# Substitutions in a nanobody against a CHC2 zinc finger domain-containing protein

The surface covered by the nanobody (VHH) is a patch of strands and neighboring loops on a CHC2 zinc finger domain-containing protein from Comamonadaceae, whose sequence here may represent a single domain.

Target: MNVIENVLLQLEQVRKSGQGFASRCPAHADRGPSLSIKEGDDGRVLMHCFAGCATADVVAAIGMTIANLFPPPDRPRPPPPAPGVTRTALRAAAEFERQVLAIVRFDRRAGRQISASDLQREQLAKQRLNQARKALT

Starting binder: QVQLVESGGGLVQAGGSLRLSCAASGSISSDNIMGWYRQAPGKQRELVAAINSGGDIHYADSVKGRFTISRDNAKNTVYLQMNSLKPGDTAVYYCNLFDFGRNNIYSYWGQGTQVTVSS

Modelled complex:
Amino acid sequence: MNVIENVLLQLEQVRKSGQGFASRCPAHADRGPSLSIKEGDDGRVLMHCFAGCATADVVAAIGMTIANLFPPPDRPRPPPPAPGVTRTALRAAAEFERQVLAIVRFDRRAGRQISASDLQREQLAKQRLNQARKALT
Amino acid sequence: QVQLVESGGGLVQAGGSLRLSCAASGSISSDNIMGWYRQAPGKQRELVAAINSGGDIHYADSVKGRFTISRDNAKNTVYLQMNSLKPGDTAVYYCNLFDFGRNNIYSYWGQGTQVTVSS
């Protein structure tokens, strides 16, 4: 699965818009589409939230980093997952970690301080989602 | 390389209306987002409204129902119709363009136009 397909799978209400896509932004509470997404010529993902969210916050809300918006280098990909770990199991684990991030995102939107333990759990969830993304590509 | 020129600002009584325009010139891709931000003295610049080239629109909560954003893609021009203006709408209004180039997003800003709403 290429980079833009991985990104679009994590977004809600994805539709074609111009030569790209629009979706709800995962980084703020809005019912309408406020995120524009386009694939660049080299396969990178370009995105911008018209509500003003920073791109780092948008990708973090779907468990990614800015680096995840770029295609992997022309080097060989990492080996497939170890025997006994299926792509279905990787996707299920990723869904659980996305729920963790949604809880922290909600608390930030409410203006609450995020505890140190919640920040550590958030960072762990982001790391686990990134590892699942790498294993699935 | 891209120039943004705002117009339509001015002084208006509370309850009145103004229409802002921003024309973009230069080399602009067909995929972009045009919008309006505003900044009152001593405050942070805030989003007012934005519209992408596909016609998707976002409004700040403070202006929903009073302001309408529209665009003319052939002219690369964005408009902001501001109705039922309040003194709290007083600010410098900046046109903004996010242009989705081949492998980058480029951001451009206008110089701003003053809107003053007297009570």

Numbering runs sequentially along each chain and follows no antibody scheme. The target's strands present S36, K38, R44, L46, M47 and H48, while its loops supply residues such as Q19, D41, F50 and A51. All structures and changes in binding are predicted, not measured. Each trial is compared with the template, the best design so far.

## Trial 1: D to E at position 56, F to M at position 98

The E56/M98 variant is predicted to lose much of its affinity. In the template, D56 in CDR2 hydrogen-bonds to target S17 and lies against target P33 and F50, while F98 in CDR3 rests on target H48. The substitutions lengthen the acid and remove a ring, but no reliable complex emerges to show which matters.

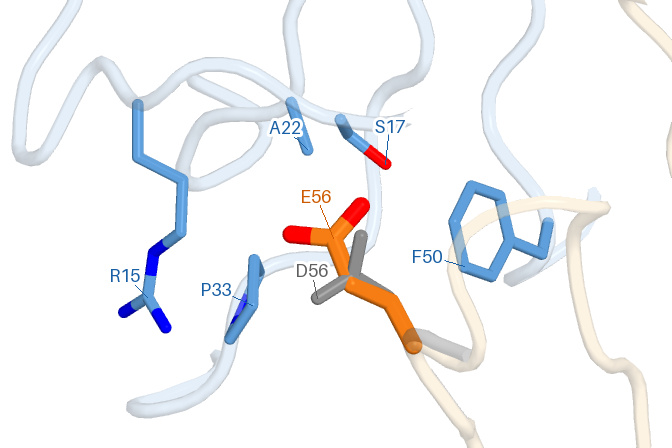
D to E at position 56, overlaid on the template pose near target S17, P33 and F50, with the old side chain gray, the new one orange and target residues blue. The close-ups each come from a single predicted structure, whose polar contacts are dashed; only those that persist from model to model count as bonds in the text.

## Trial 2: N to M at position 52, D to W at position 56

Predicted binding after these CDR2 substitutions is far weaker. N52 hydrogen-bonds to target S17 and S36, and D56 to the same S17. Larger, mostly nonpolar replacements may suit these hydroxyls poorly, although the variant's placement is too uncertain to tell.

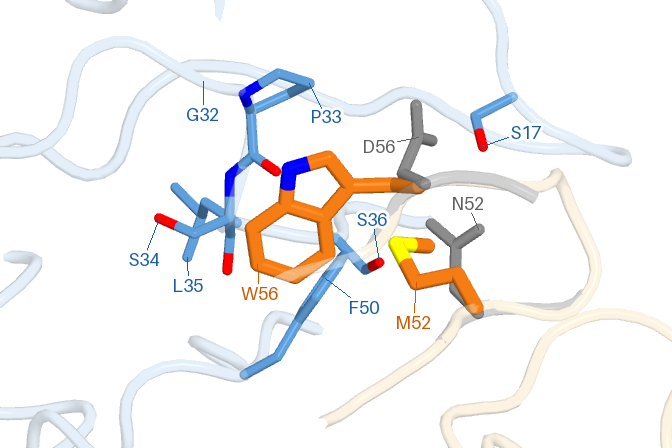
M52 and W56, overlaid on the template pose near target S17, S36 and F50.

## Trial 3: D to S at position 31, I to N at position 33

The computed effect of this CDR1 pair is favorable, and it is carried forward in the template. S31 only grazes target Q19 and K38, giving up the hydrogen bond and salt bridge that D31 makes with them. Whereas I33 simply lies against target S36, H48 and F50, N33 hydrogen-bonds to the first two and still touches the third.

Elsewhere, binder N52 loses its bond to target S36, and binder N103 its packing against target D41. Pairing an amide with polar neighbors plausibly outweighs these losses, but neither substitution is tested alone.

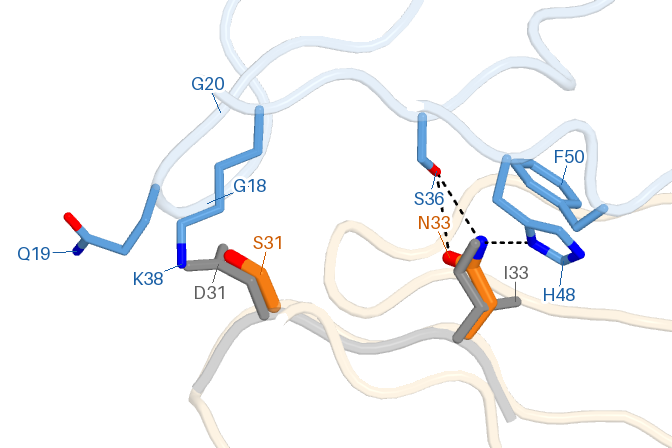
S31 and N33 with target Q19, S36, K38, H48 and F50.

## Trial 4: S to K at position 31, F to Y at position 98

The K31/Y98 variant is expected to bind the target far worse. Lysine brings positive charge to a position beside target K38, and tyrosine adds a hydroxyl to the ring that meets target H48. Repulsion or crowding is conceivable, but there is no dependable model to inspect.

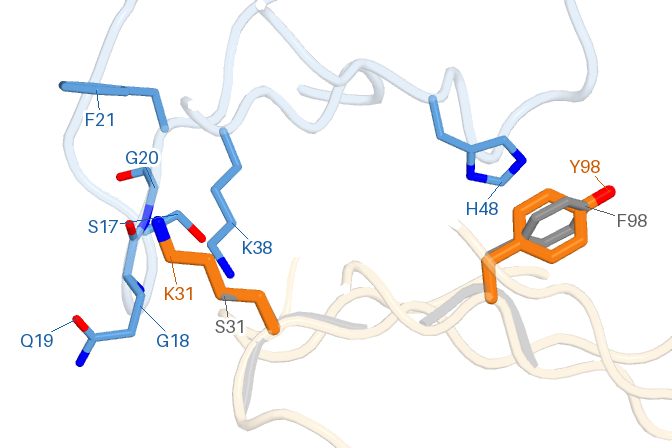
K31 and Y98, overlaid on the template pose near target Q19, K38 and H48.

## Trial 5: G to F at position 101, R to H at position 102

The F101/H102 variant suffers a large predicted loss of affinity and has no trustworthy orientation. In CDR3, G101 brushes target K38 and L46, while R102 lies against target D41 and shares a backbone hydrogen bond with it. Replacing flexible glycine with a bulky residue may disturb this loop, as may shortening the arginine.

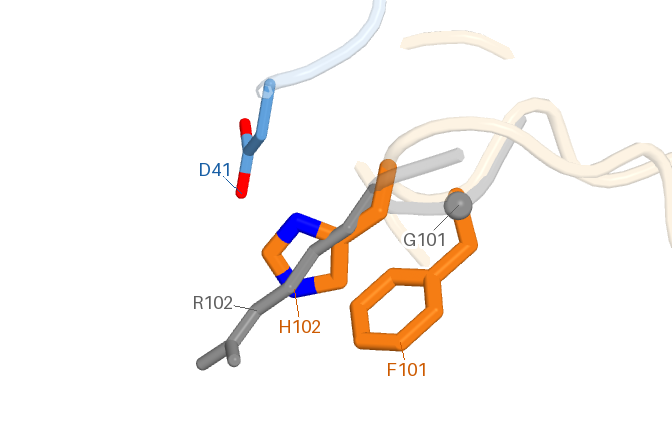
F101 and H102, overlaid on the template pose near target D41.

## Trial 6: A to W at position 50, R to N at position 102

Binding after these substitutions is modelled as much weaker, with no well-defined complex. The small binder residue A50 sits against target F50, where tryptophan may not fit. Asparagine at 102 also removes a positive charge beside target D41, so either change could be responsible.

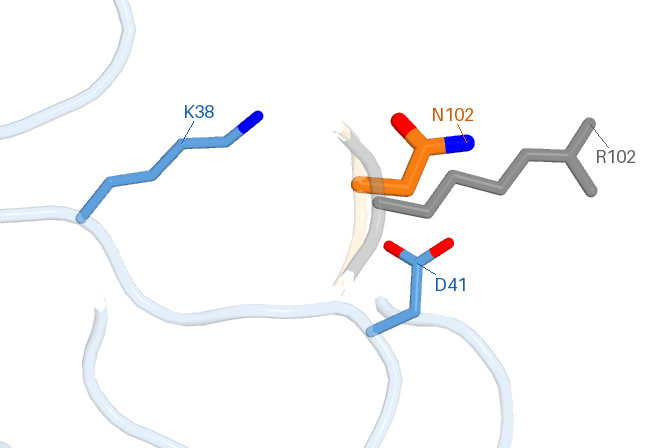
R to N at position 102, with target K38 and D41.

## Trial 7: H to N at position 58, I to L at position 105

The predicted effect of this pair is strongly detrimental. H58 in CDR2 contacts target F50 and A51. N58 keeps the former, loses the latter, and hydrogen-bonds to target D30 and the backbone of target P33. In CDR3, I105 touches target L46 and M47, whereas L105 reaches only L46. These modest differences do not explain so large a decline, and added hydrogen bonds evidently guarantee no gain.

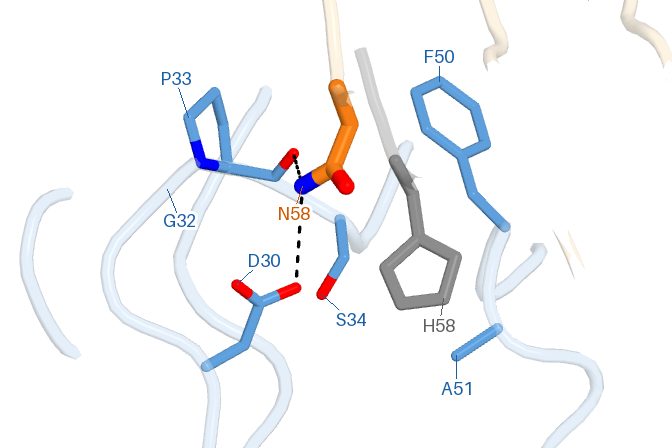
H to N at position 58, with target D30, P33, F50 and A51.

## Trial 8: N to I at position 33, N to D at position 103

The I33/D103 variant is predicted to bind far worse and cannot be placed reliably. Isoleucine cannot make the hydrogen bonds of N33 to target S36 and H48. N103 in CDR3 bonds to the backbone of target D41 and D42; aspartate lacks its side-chain donor and brings negative charge toward those acids, a likely mismatch.

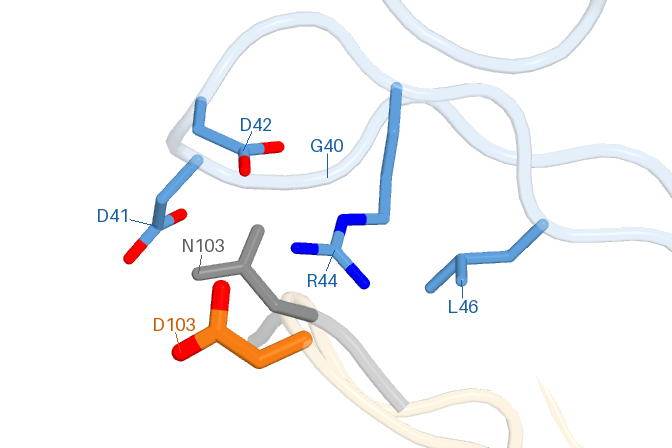
D103, overlaid on the template pose near target D41, D42 and R44.

## Trial 9: S to K at position 30, F to L at position 98

The K30/L98 variant loses affinity heavily in the prediction. S30 in CDR1 makes only glancing contact with target Q19, while leucine at 98 removes the flat ring against target H48. That ring may matter, but without a credible structure the lysine cannot be excluded as the cause.

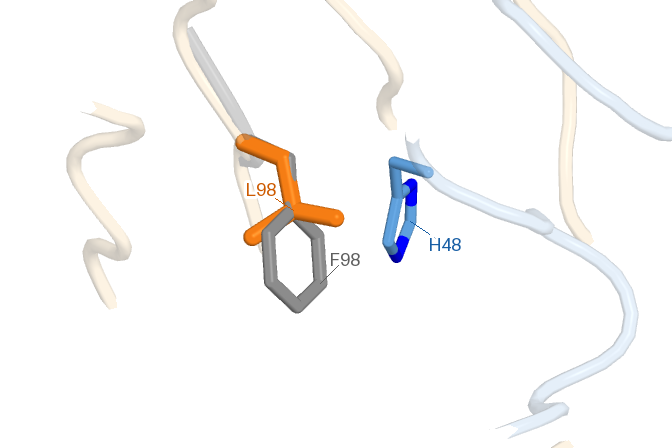
L98, overlaid on the template pose near target H48.

## Trial 10: N to I at position 33, D to S at position 56

Computed binding after these substitutions is far weaker, and the binder's position is unresolved. In this template D56 forms a salt bridge with target R15 and touches target P33. Serine cannot supply that charge, and isoleucine again removes the polar group at 33. Losing both interactions plausibly accounts for the result.

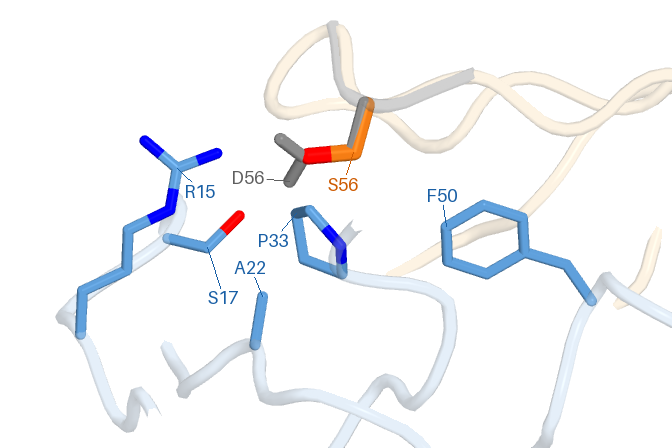
S56, overlaid on the template pose near target R15, S17 and P33.

## Trial 11: F to L at position 98, F to E at position 100

The expected effect of this CDR3 pair is severely detrimental, and no convincing complex forms. F100 spreads across target S36, K38, L46, M47 and H48. Glutamate could in principle pair with the lysine, but seems a poor cover for the nonpolar part of this patch. The ring at 98 disappears at the same time.

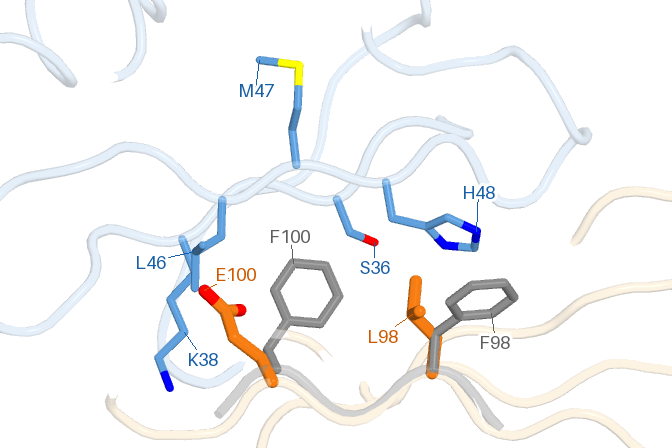
L98 and E100, overlaid on the template pose near target K38, L46, M47 and H48.

## Trial 12: S to D at position 31, N to D at position 103

The D31/D103 variant binds far worse in the prediction, which yields no dependable arrangement. D31 restores the residue that forms a salt bridge with target K38 in the starting design. Suspicion therefore falls more on D103, which again replaces a hydrogen-bond donor beside target D41 and D42 with an acid.

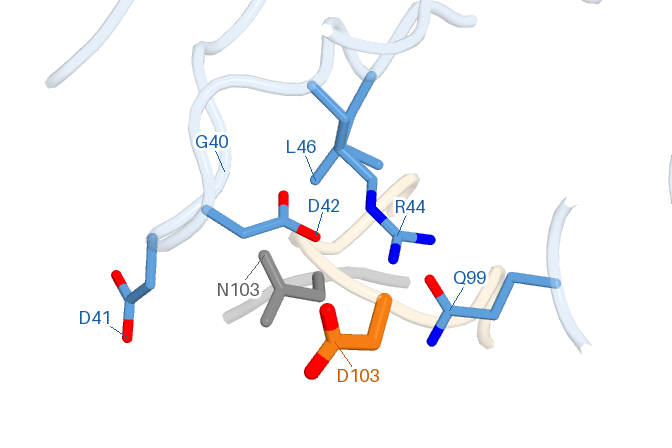
D103, overlaid on the template pose near target G40, D41, D42 and R44.

## Trial 13: I to F at position 57, N to P at position 103

The F57/P103 variant shows a steep predicted drop in affinity, with its pose left uncertain. I57 in CDR2 only skims target F50. N103, however, holds the target's D41–D42 loop and bonds through its own backbone to target R44. Proline has no amide hydrogen and constrains the chain, making it the likelier cause.

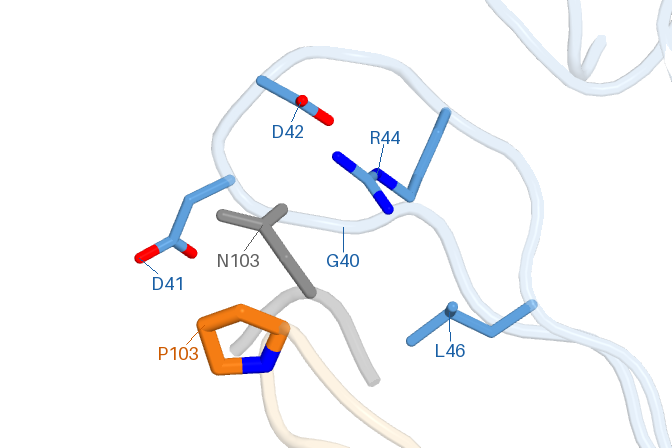
P103, overlaid on the template pose near target D41, D42 and R44.

## Trial 14: S to E at position 31, F to I at position 100

Predicted binding after these substitutions is weaker. E31 reaches further than serine, touching target G18, Q19 and K38 and bonding to the backbone of that glutamine. I100 makes a backbone hydrogen bond to target K38 and retains contact with it and target L46, but loses target S36, M47 and H48. Although binder N33 gains packing against target H48, the additions apparently fail to replace the ring's broad coverage.

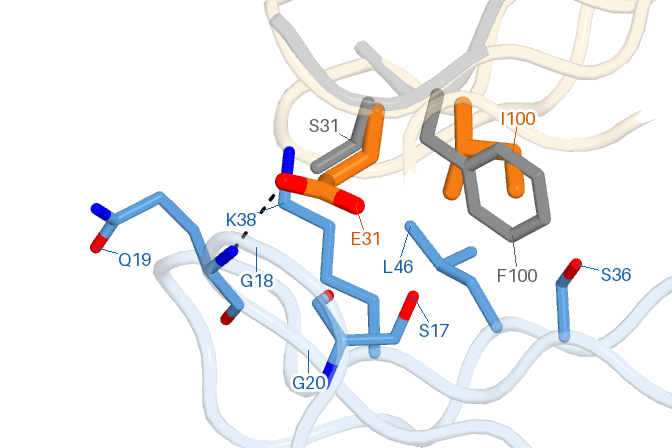
E31 and I100 with target G18, Q19, S36, K38 and L46.

## Trial 15: N to Y at position 33, F to Y at position 100

The modelled effect of the two tyrosines is highly detrimental. N33 and F100 both meet target S36 and H48, so enlarging them together may crowd a shared site. This remains an inference, since the variant has no reliable bound structure.

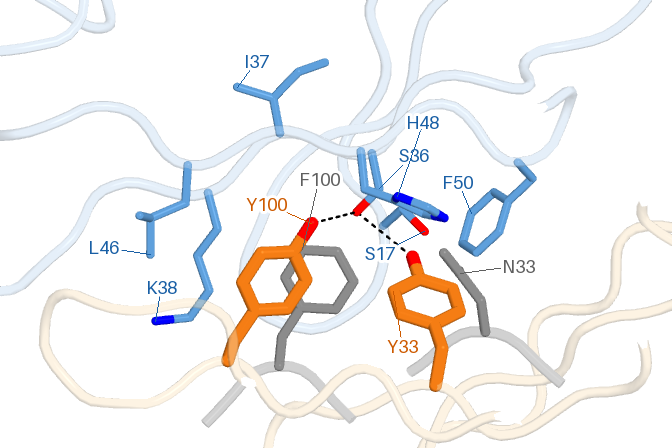
Y33 and Y100 with target S36, K38, L46, H48 and F50.

## Trial 16: F to H at position 98, I to V at position 105

The H98/V105 variant is predicted to bind the target better and becomes the template. Like phenylalanine, H98 rests against target H48, but it also hydrogen-bonds to it. A compact ring with a polar nitrogen may offer what methionine, leucine and tyrosine do not, though the credit cannot be separated from V105. The valine keeps target L46 and gives up target M47, so losing that contact is unlikely by itself to explain trial 7.

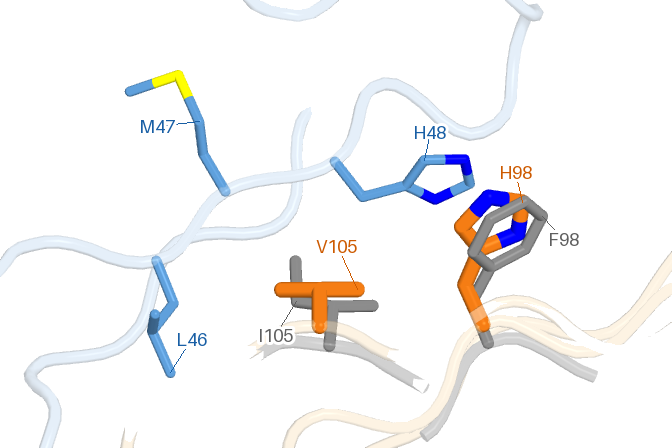
H98 and V105 with target L46, M47 and H48.

## Trial 17: S to H at position 31, R to H at position 102

The H31/H102 variant is computed to lose a great deal of affinity. In this template S31 lightly touches target Q19 and K38, and R102 engages target D41 through packing, a backbone hydrogen bond and a salt bridge. Neither histidine keeps a persistent contact, the binder shifts, and its N103 no longer lies against target D42. Shorter and usually neutral, histidine is probably a poor stand-in for this arginine.

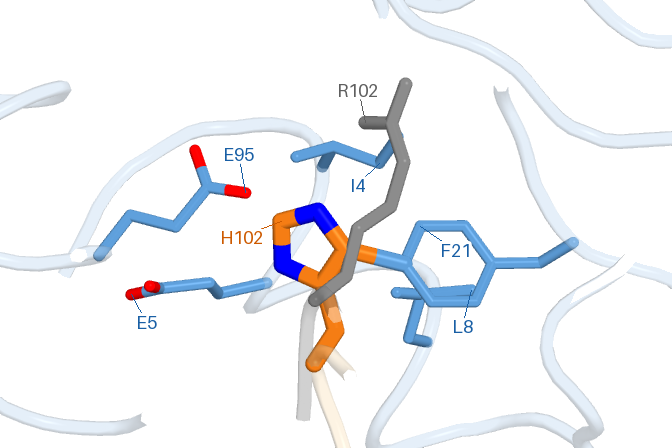
R to H at position 102, with the previous binder overlaid on the new pose near target I4, E5, L8, F21 and E95.

## The resulting design and the target's preferences

The best design is that of trial 16, carrying S31, N33, H98 and V105. Its interface is modelled with confidence, and its predicted binding is far stronger than that of the starting binder.

Final binder: QVQLVESGGGLVQAGGSLRLSCAASGSISSSNNMGWYRQAPGKQRELVAAINSGGDIHYADSVKGRFTISRDNAKNTVYLQMNSLKPGDTAVYYCNLHDFGRNNVYSYWGQGTQVTVSS

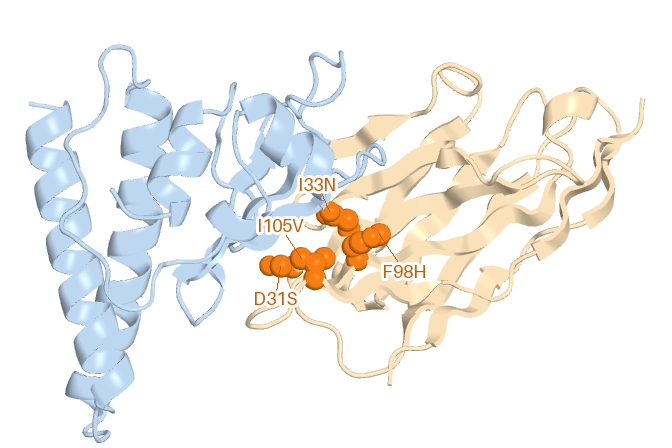
The final complex, with the target pale blue, the binder pale orange and side chains that differ from the start as orange spheres.

Because every trial pairs substitutions, preferences at single positions remain inferences. At the center of the site, the predictions favor compact hydrogen-bonding residues: asparagine at binder position 33 for target S36 and H48, and histidine at 98 for the same H48. Beside them, phenylalanine at 100 covers the target's strands, and valine at 105 suffices to meet target L46.

Around target F50 and A51, the predictions favor retaining the binder's framework L47, small A50, N52 and H58, the last also bonding to target D30. At the edges they favor aspartate at 56 for target R15, arginine at 102 for target D41, and a neutral amide at 103 for the backbone of the acidic loop. Serine is adequate at 31.

The changes to avoid, on these predictions, are bulky residues at binder positions 33, 50, 52 and 101, loss of the ring at 98 or 100, loss of charge at 56 or 102, and an acid or proline at 103.